# Reading a minibinder's interface with RpfG

Our target was the cyclic di-GMP phosphodiesterase response regulator RpfG from Clostridia, or possibly one domain of it.

The target sequence: MKKTRLNRQQGQAAELTGTATTGQPFKEGELAFPEIVAVAAAKEKLLLHIREMEELYKVLHKRVQELDKARREHQDMFLAAMETLARTLEAKDGYTRGHSERVSGYAVHLASRLGLEKDTVEKLRLAASLHDLGKIGIHDTILNKATPLTATEFALIKQHPDIGARILQPMAPLKELLPWIRHHHERYDGMGYPDGLRGEAIPLGARIIPWPIVSTP

Our starting minibinder, 69 residues long: ASLKFITDVLADMVEEPAPNMSDQQLVAFVEFLEGHVMHAPGTPEGFERLRSLYQTAVRELLRRLEENQ

Co-folded model of the target and the binder:
Amino acid sequence: MKKTRLNRQQGQAAELTGTATTGQPFKEGELAFPEIVAVAAAKEKLLLHIREMEELYKVLHKRVQELDKARREHQDMFLAAMETLARTLEAKDGYTRGHSERVSGYAVHLASRLGLEKDTVEKLRLAASLHDLGKIGIHDTILNKATPLTATEFALIKQHPDIGARILQPMAPLKELLPWIRHHHERYDGMGYPDGLRGEAIPLGARIIPWPIVSTP
Amino acid sequence: ASLKFITDVLADMVEEPAPNMSDQQLVAFVEFLEGHVMHAPGTPEGFERLRSLYQTAVRELLRRLEENQ
């Protein structure tokens, strides 16, 4: 029964004599014929624009999804390349497989407990895995020497934080990590290297990353 | 972050070396603690606590090396 609701509206329309007294007495449905055609044309044009916008949205959405997929694939390839570099360094340094990952795990746990943001913690994980990359630039006869190092030999090993930071410098995604890698051998008392930074002038990430090279051989 | 805060958090992370640590986990743990002991001077209490944790871990590592001879 349609029709009761429409009849209420028509009951109000039966007061159209009152509508006529309100100053614009149009009969229901009596529009000039040119105005009806113009409204229909405008409606059709609007519907075509809506359809066109819907098609553009579908294309845009698909392209955003494709870009997001490509971004994730590049990030995965980048992280895999960094893991390969870390494992290559483990082979040169005489460590067992997975050593860098285990050491970085402790640094990450410390950073999380300190309340660092998740994005910063993930950057720290990567920095901890790569902190000794500069050892690639140090001769194996010095790096793996079983006896105490001479002052000259130790001066060469002290270059590895700077060497590592320089190797990674072209990689824009790593830019924030470079100070952490360069300064991971600074000491709070200012007696570290390469720059002799002291106290809280040392980047926090550099204070969290382990310093194994001097204490291990 | 203050040295005291870092020292306290680090000490609370690891109350003792777990007897279930593999040899490789224990080596990584000792190395991580050694880095902090050498680089993070703090309060006397915080430093002595880190040093104690480090010494305990080193003793366990040495004990395992003796068993494998």

The site included a helical surface where the target's Y106, A107, L110 and L114 offered nonpolar contacts, bordered by H99, R102, H109 and R113. It extended to a helix end around R207 and I208, and to loops carrying Y188 and W211. The binder met it mainly with two helices.

All the structures and binding changes here were computed, and none was checked by measurement. We compared each binder mutant with the running best, beginning with the starting design.

## 1. F29→H and F32→I

We began on binder helix 2, where F29 rested against the target's Y106, and F32 against Y106, A107, L110 and P210. Predicted binding went down. The mutant had no reliable pose, perhaps because a polar ring and a smaller, branched side chain covered this patch poorly.

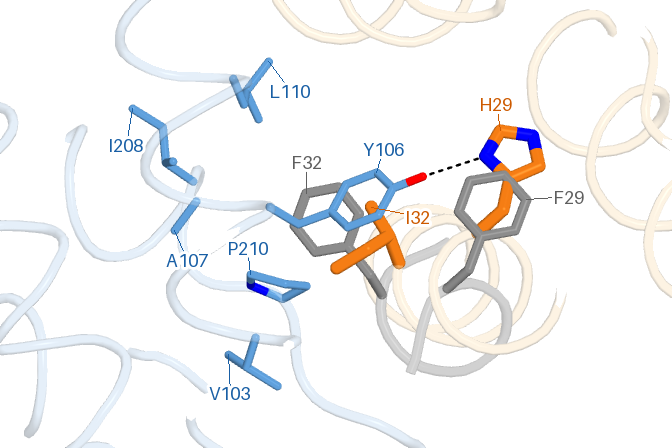
F32→I and F29→H, with old side chains gray and new ones orange, near target residues in blue, including Y106, L110 and P210. Each close-up shows one of several predicted models, with close polar atoms joined by dashes; a bond that most other predictions lack is treated as absent in the text.

## 2. L3→F and M21→L

L3, in helix 1, had no lasting target contact, and the loop residue M21 only grazed the target's Y106. The modelled effect on binding was detrimental. No dependable pose emerged, and such sparse original contacts did not explain the loss.

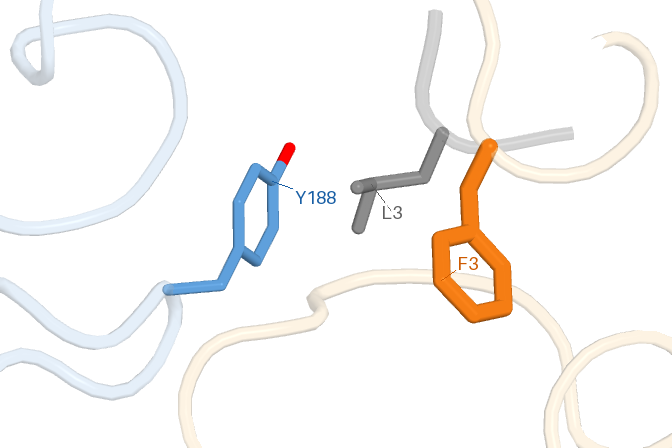
L3→F near target Y188, overlaid on the earlier pose.

## 3. F29→L and F32→V

Here the two phenylalanines beside the target's Y106 became aliphatic residues. In silico, the pair lowered affinity, and the binder's placement was uncertain. Both replacements were hydrophobic, so size or aromatic shape probably mattered at one position or both.

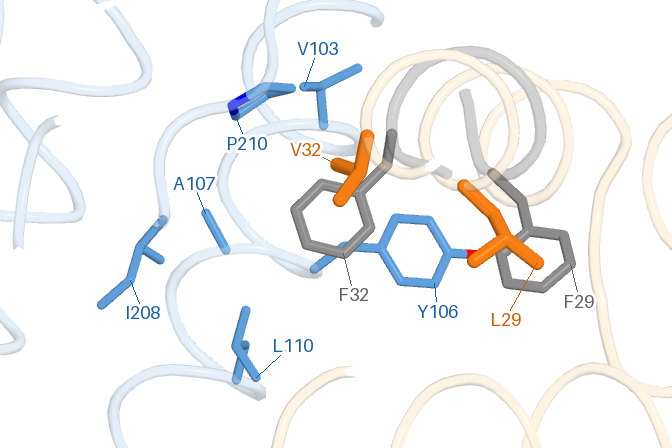
F32→V and F29→L near target Y106, L110 and P210, overlaid on the earlier pose.

## 4. E31→A and H36→Q

On helix 2, E31 hydrogen-bonded to the target's H99, while H36 lay against the target's I208 and bonded to its backbone. The calculation suggested poorer binding, with no clear pose. Alanine could not keep the glutamate's bond, and glutamine may have fitted less well than histidine; either could have been responsible.

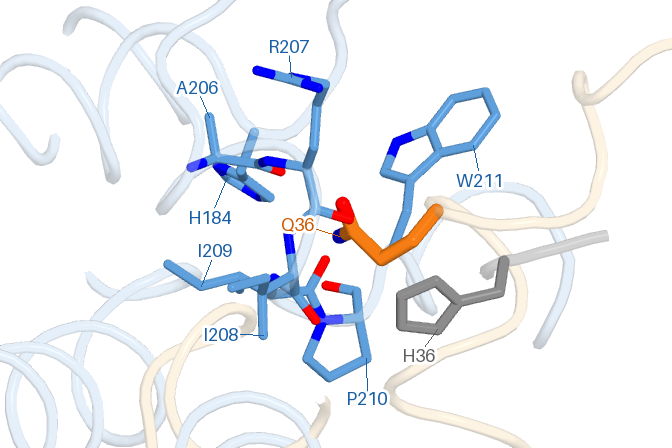
H36→Q near target R207, I208 and I209, overlaid on the earlier pose.

## 5. F32→L

This time F32 changed alone, in its seat among the target's Y106, A107, L110 and P210. Predicted binding fell, and the mutant could not be placed reliably. The single mutation let us assign the cost to this position: leucine kept the hydrophobicity but apparently could not replace the broad, flat ring.

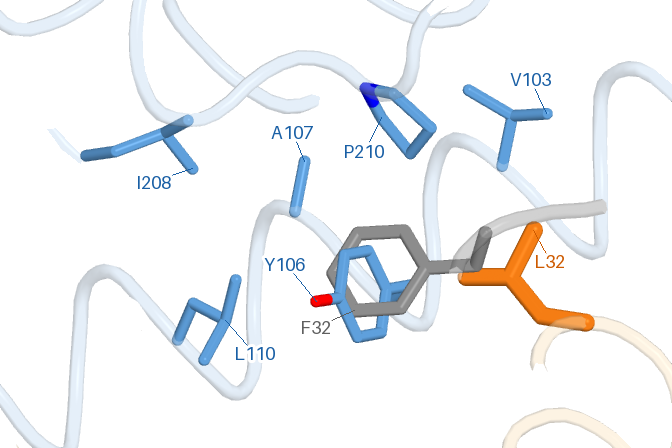
F32→L among target Y106, A107, L110 and P210.

## 6. S2→N and E34→N

S2, in the binder's opening loop, brushed the target's E200, and E34, in helix 2, had no consistent partner. The computed effect on binding was unfavorable. There was no trustworthy pose to inspect, and the original contacts offered no explanation.

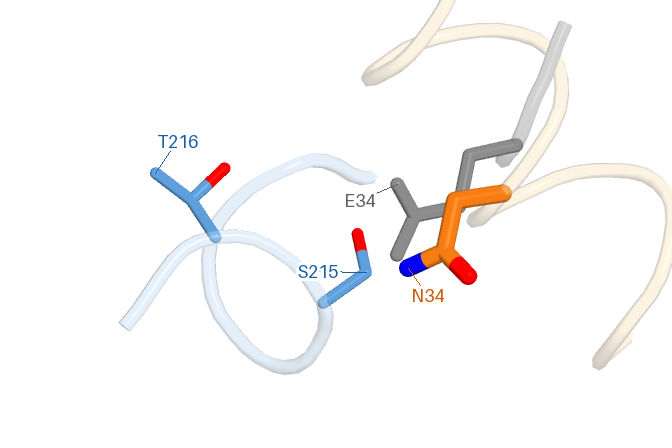
E34→N near target S215 and T216, overlaid on the earlier pose.

## 7. A28→I and E31→T

A28 sat against the target's R102, about a helical turn from E31 and its bond to the target's H99. In silico, these mutations reduced affinity and left the pose unresolved. Isoleucine may have crowded the interface, or threonine may have been too short to reach the histidine.

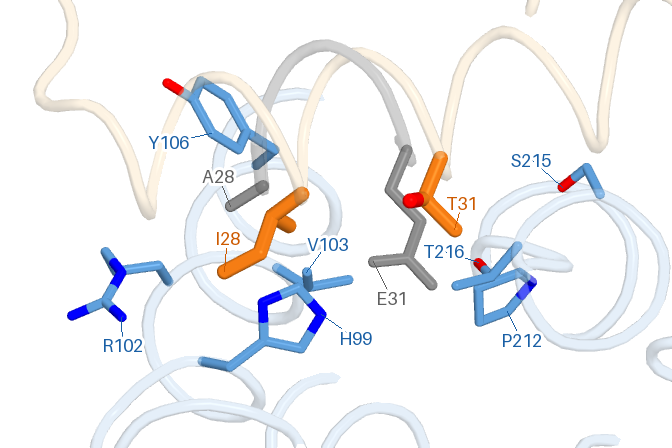
E31→T and A28→I near target H99, R102 and V103, overlaid on the earlier pose.

## 8. A1→M and H36→Q

The backbone of the binder's A1 hydrogen-bonded to the target's R207, and H36 engaged the neighboring I208. Modelling pointed to poorer binding, without a convincing pose. H36→Q had also appeared in mutant 4, which made it a suspect, although it was never tested alone.

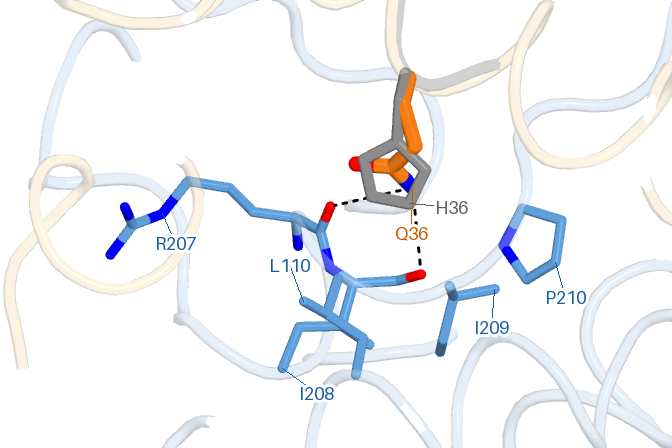
H36→Q beside target L110, R207, I208 and P210.

## 9. E31→Q and H36→F

These mutations replaced the helix 2 residues that bonded to the target's H99 and the backbone of I208. Expected binding dropped, and no firm pose was found. Phenylalanine kept a ring but could not make histidine's hydrogen bond, while glutamine removed a charge. Either loss might have mattered.

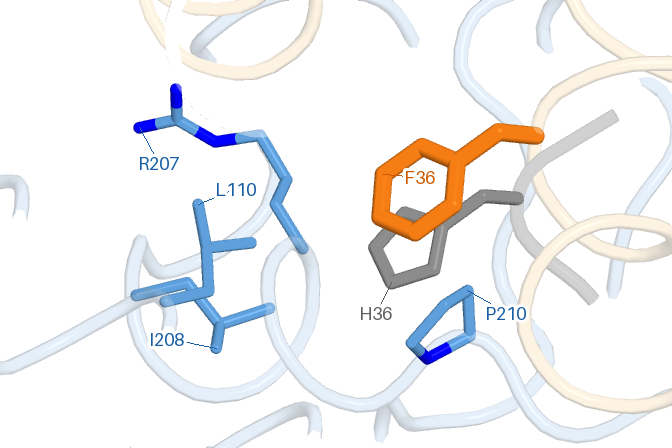
H36→F beside target L110, R207, I208 and P210.

## 10. V9→L and A28→V

V9, on helix 1, nestled among the target's L110, R113 and L114, while A28 met the target's R102. The predicted effect on binding was harmful, and the binder's position was uncertain. Both side chains had grown, so one or both sites may have lacked room.

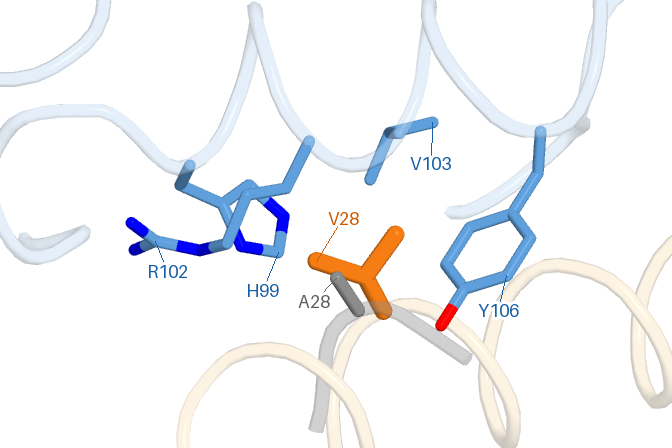
A28→V near target R102, V103 and Y106, overlaid on the earlier pose.

## 11. V9→Q and A28→M

The same small residues, facing the target's leucines and R102 respectively, now became longer and more flexible. In silico, affinity declined, with no reliable pose. A polar amide beside leucines, or extra bulk at position 28, could have accounted for that. The starting design remained the running best.

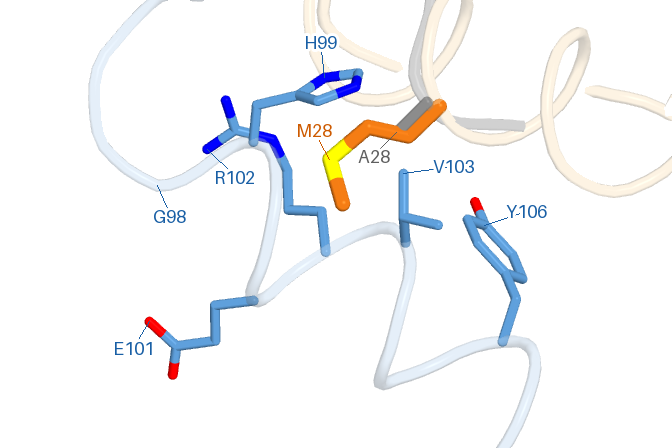
A28→M near target H99, R102 and Y106, overlaid on the earlier pose.

## 12. F5→D and H39→R

F5, on helix 1, leaned on the target's L114. H39, near the end of helix 2, touched the target's H185 and W211. The calculation suggested far better binding, and both mutations entered the running best.

The pose shifted. R39 hydrogen-bonded to the target backbone at H184, A206 and I209, made a backbone-to-backbone bond with Y188, and lay against Y188, R207 and W211. D5 hardly reached L114. Arginine's long side chain can donate hydrogen bonds to several carbonyls at once, making it the likelier source of the gain, though the mutations were not separated.

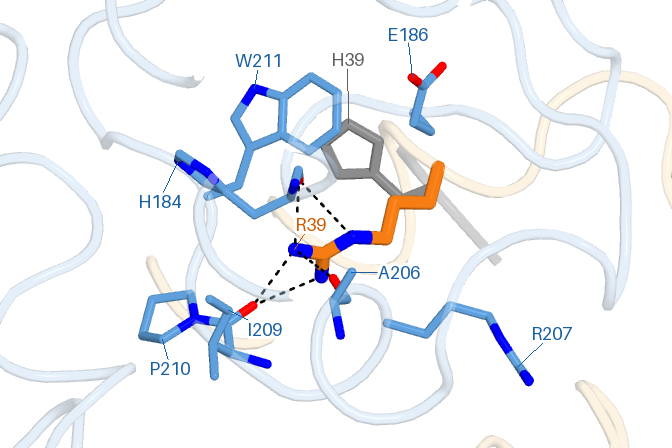
H39→R among target H184, A206, R207, I209 and W211.

## 13. P17→E

P17, in helix 1, had no steady contact with the target. Predicted binding went up, and we carried E17 forward.

The glutamate lay against the target's H109, hydrogen-bonded to it and formed a salt bridge with R113. The binder's E16 also gained a bridge to R113, and L10 reached the target's L110, although M13, Q24 and A28 each lost some packing. An acid plausibly suited this basic edge, and removing proline may also have eased the helix geometry.

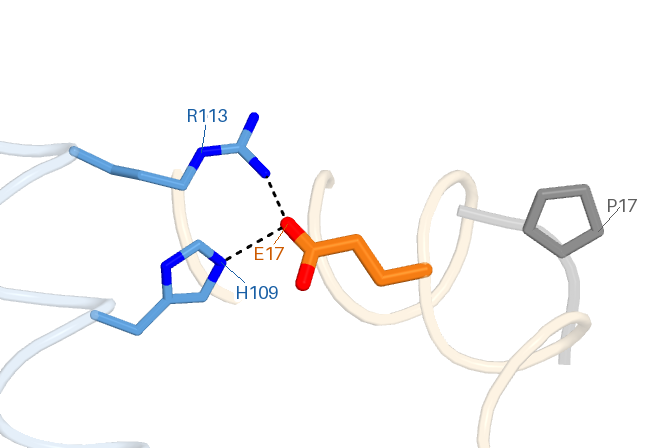
P17→E beside target H109 and R113, with the old binder laid onto the new pose.

## 14. L10→R and R39→K

L10, on helix 1, touched the target's L110, while R39 held its network of bonds to the target backbone. The computed effect on binding was severely detrimental, and no credible pose remained. Lysine kept the charge but lacked arginine's fan of donors, and R10 brought a charge to a hydrophobic contact. Either could have been costly.

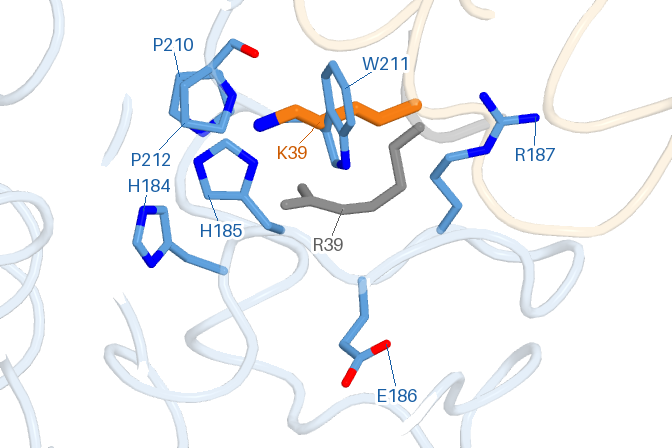
R39→K near target H184, E186 and W211, overlaid on the earlier pose.

## 15. D12→E and F29→Y

D12, on helix 1, formed a salt bridge with the target's R113, and F29 rested on the target's Y106. In silico, the pair lowered affinity sharply.

Y29 still met Y106, but E12 only skimmed R113. The binder's E17 lost its own bridge to R113 and its packing against H109, and M21 left Y106, although M13 gained contact with L110. Two conservative mutations had apparently unsettled their neighbors.

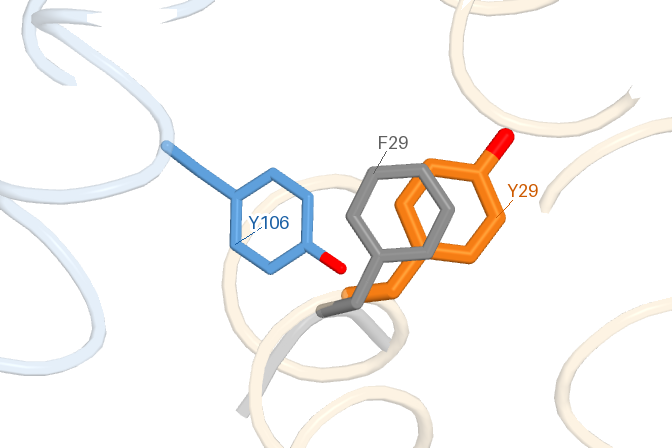
F29→Y beside target Y106.

## 16. M13→Y and E31→A

M13, on helix 1, lay against the target's H109, and E31 still bonded to the target's H99. Modelling suggested poorer binding.

Y13 touched both Y106 and H109, but A31 scarcely reached H99. The binder's E17 lost its hold on H109, and L10 left L110, while Q24 regained R102. Tyrosine may have displaced its neighbors, or the missing bond to H99 may have been the cost.

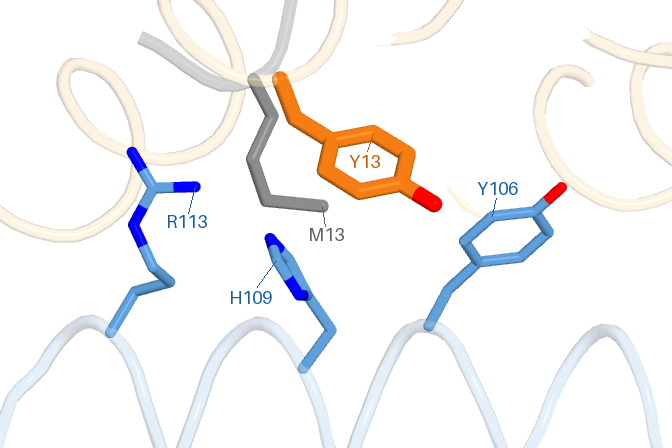
M13→Y beside target Y106, H109 and R113.

## 17. F32→K and A40→W

F32 covered the target's Y106, A107, L110 and P210, while A40, at the end of helix 2, just brushed the target's Y188. Predicted binding fell steeply, with no dependable pose. Burying lysine's charge in that patch was a likely cause, though the bulky tryptophan could have contributed.

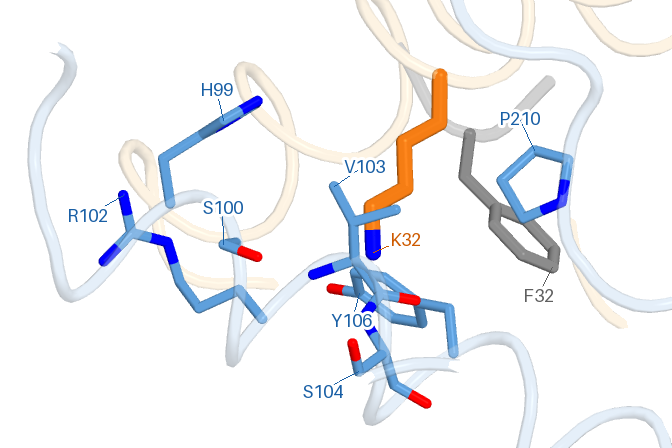
F32→K near target V103, Y106 and P210, overlaid on the earlier pose.

## 18. A1→M and T43→D

In the running best, A1 touched the target's L114 and L204 and bonded through its backbone to R207. T43, also in a loop, rested on the target's Y188. The predicted effect on binding was favorable, and both mutations were kept.

M1 retained alanine's partners, while D43 only grazed Y188. The binder's A28 and F32 gained contact with the target's V103, and Q24 with R102. Meanwhile D12 lost its bridge to R113, E34 its contact with I213, and G35 its backbone bond to W211. Methionine may have filled the space by the leucines better, but we could not apportion credit. Its earlier appearance, in mutant 8, had come with H36→Q and before the pose shifted.

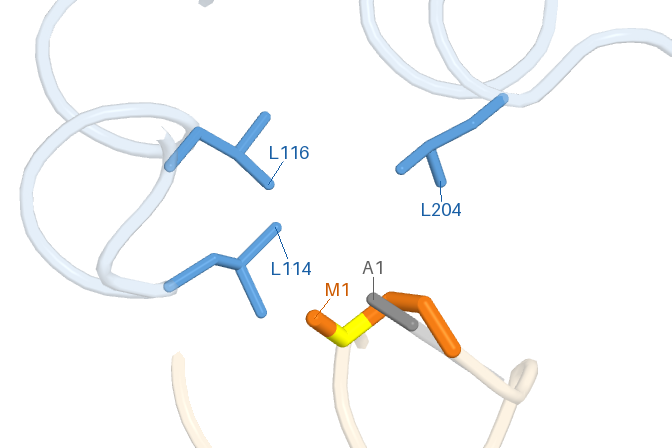
A1→M beside target L114, L116 and L204.

## What the target asked of a binder

Mutant 18 was the best design overall. It carried A1→M, F5→D, P17→E, H39→R and T43→D, had a confidently modelled interface, and was predicted to bind far better than the start.

Its sequence: MSLKDITDVLADMVEEEAPNMSDQQLVAFVEFLEGHVMRAPGDPEGFERLRSLYQTAVRELLRRLEENQ

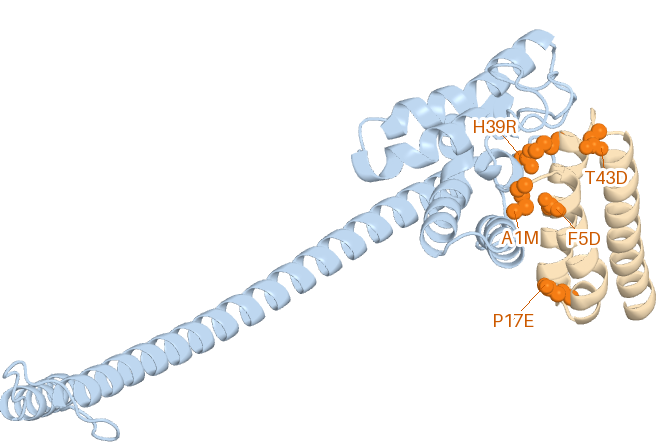
The final complex, with the target pale blue, the binder pale orange and side chains that differ from the start as orange spheres.

So what did the predictions favor? On binder helix 2, they favored arginine at 39, reaching the target backbone at H184, A206, R207 and I209, and phenylalanine at 32, covering the patch around Y106 and L110. Beside these they preferred keeping F29, a small alanine at 28, and glutamate at 31 facing the target's H99.

Along helix 1 and the loop before it, the favored design set the hydrophobic M1, I6, V9 and L10 against the target's leucines, with M13 beside H109. The acidic E16 and E17 met the target's R113, and E17 also bonded to H109.

The clearest evidence came from single mutations, which supported glutamate over proline at 17 and phenylalanine over leucine at 32. The other warnings came from pairs and were less certain. Replacing H36 fared poorly in the starting design, although it was not among the final contacts. The predictions also disfavored mutants with extra bulk at 9, 13 or 28, charge at 10 or 32, or seemingly mild swaps such as D12→E, F29→Y and R39→K.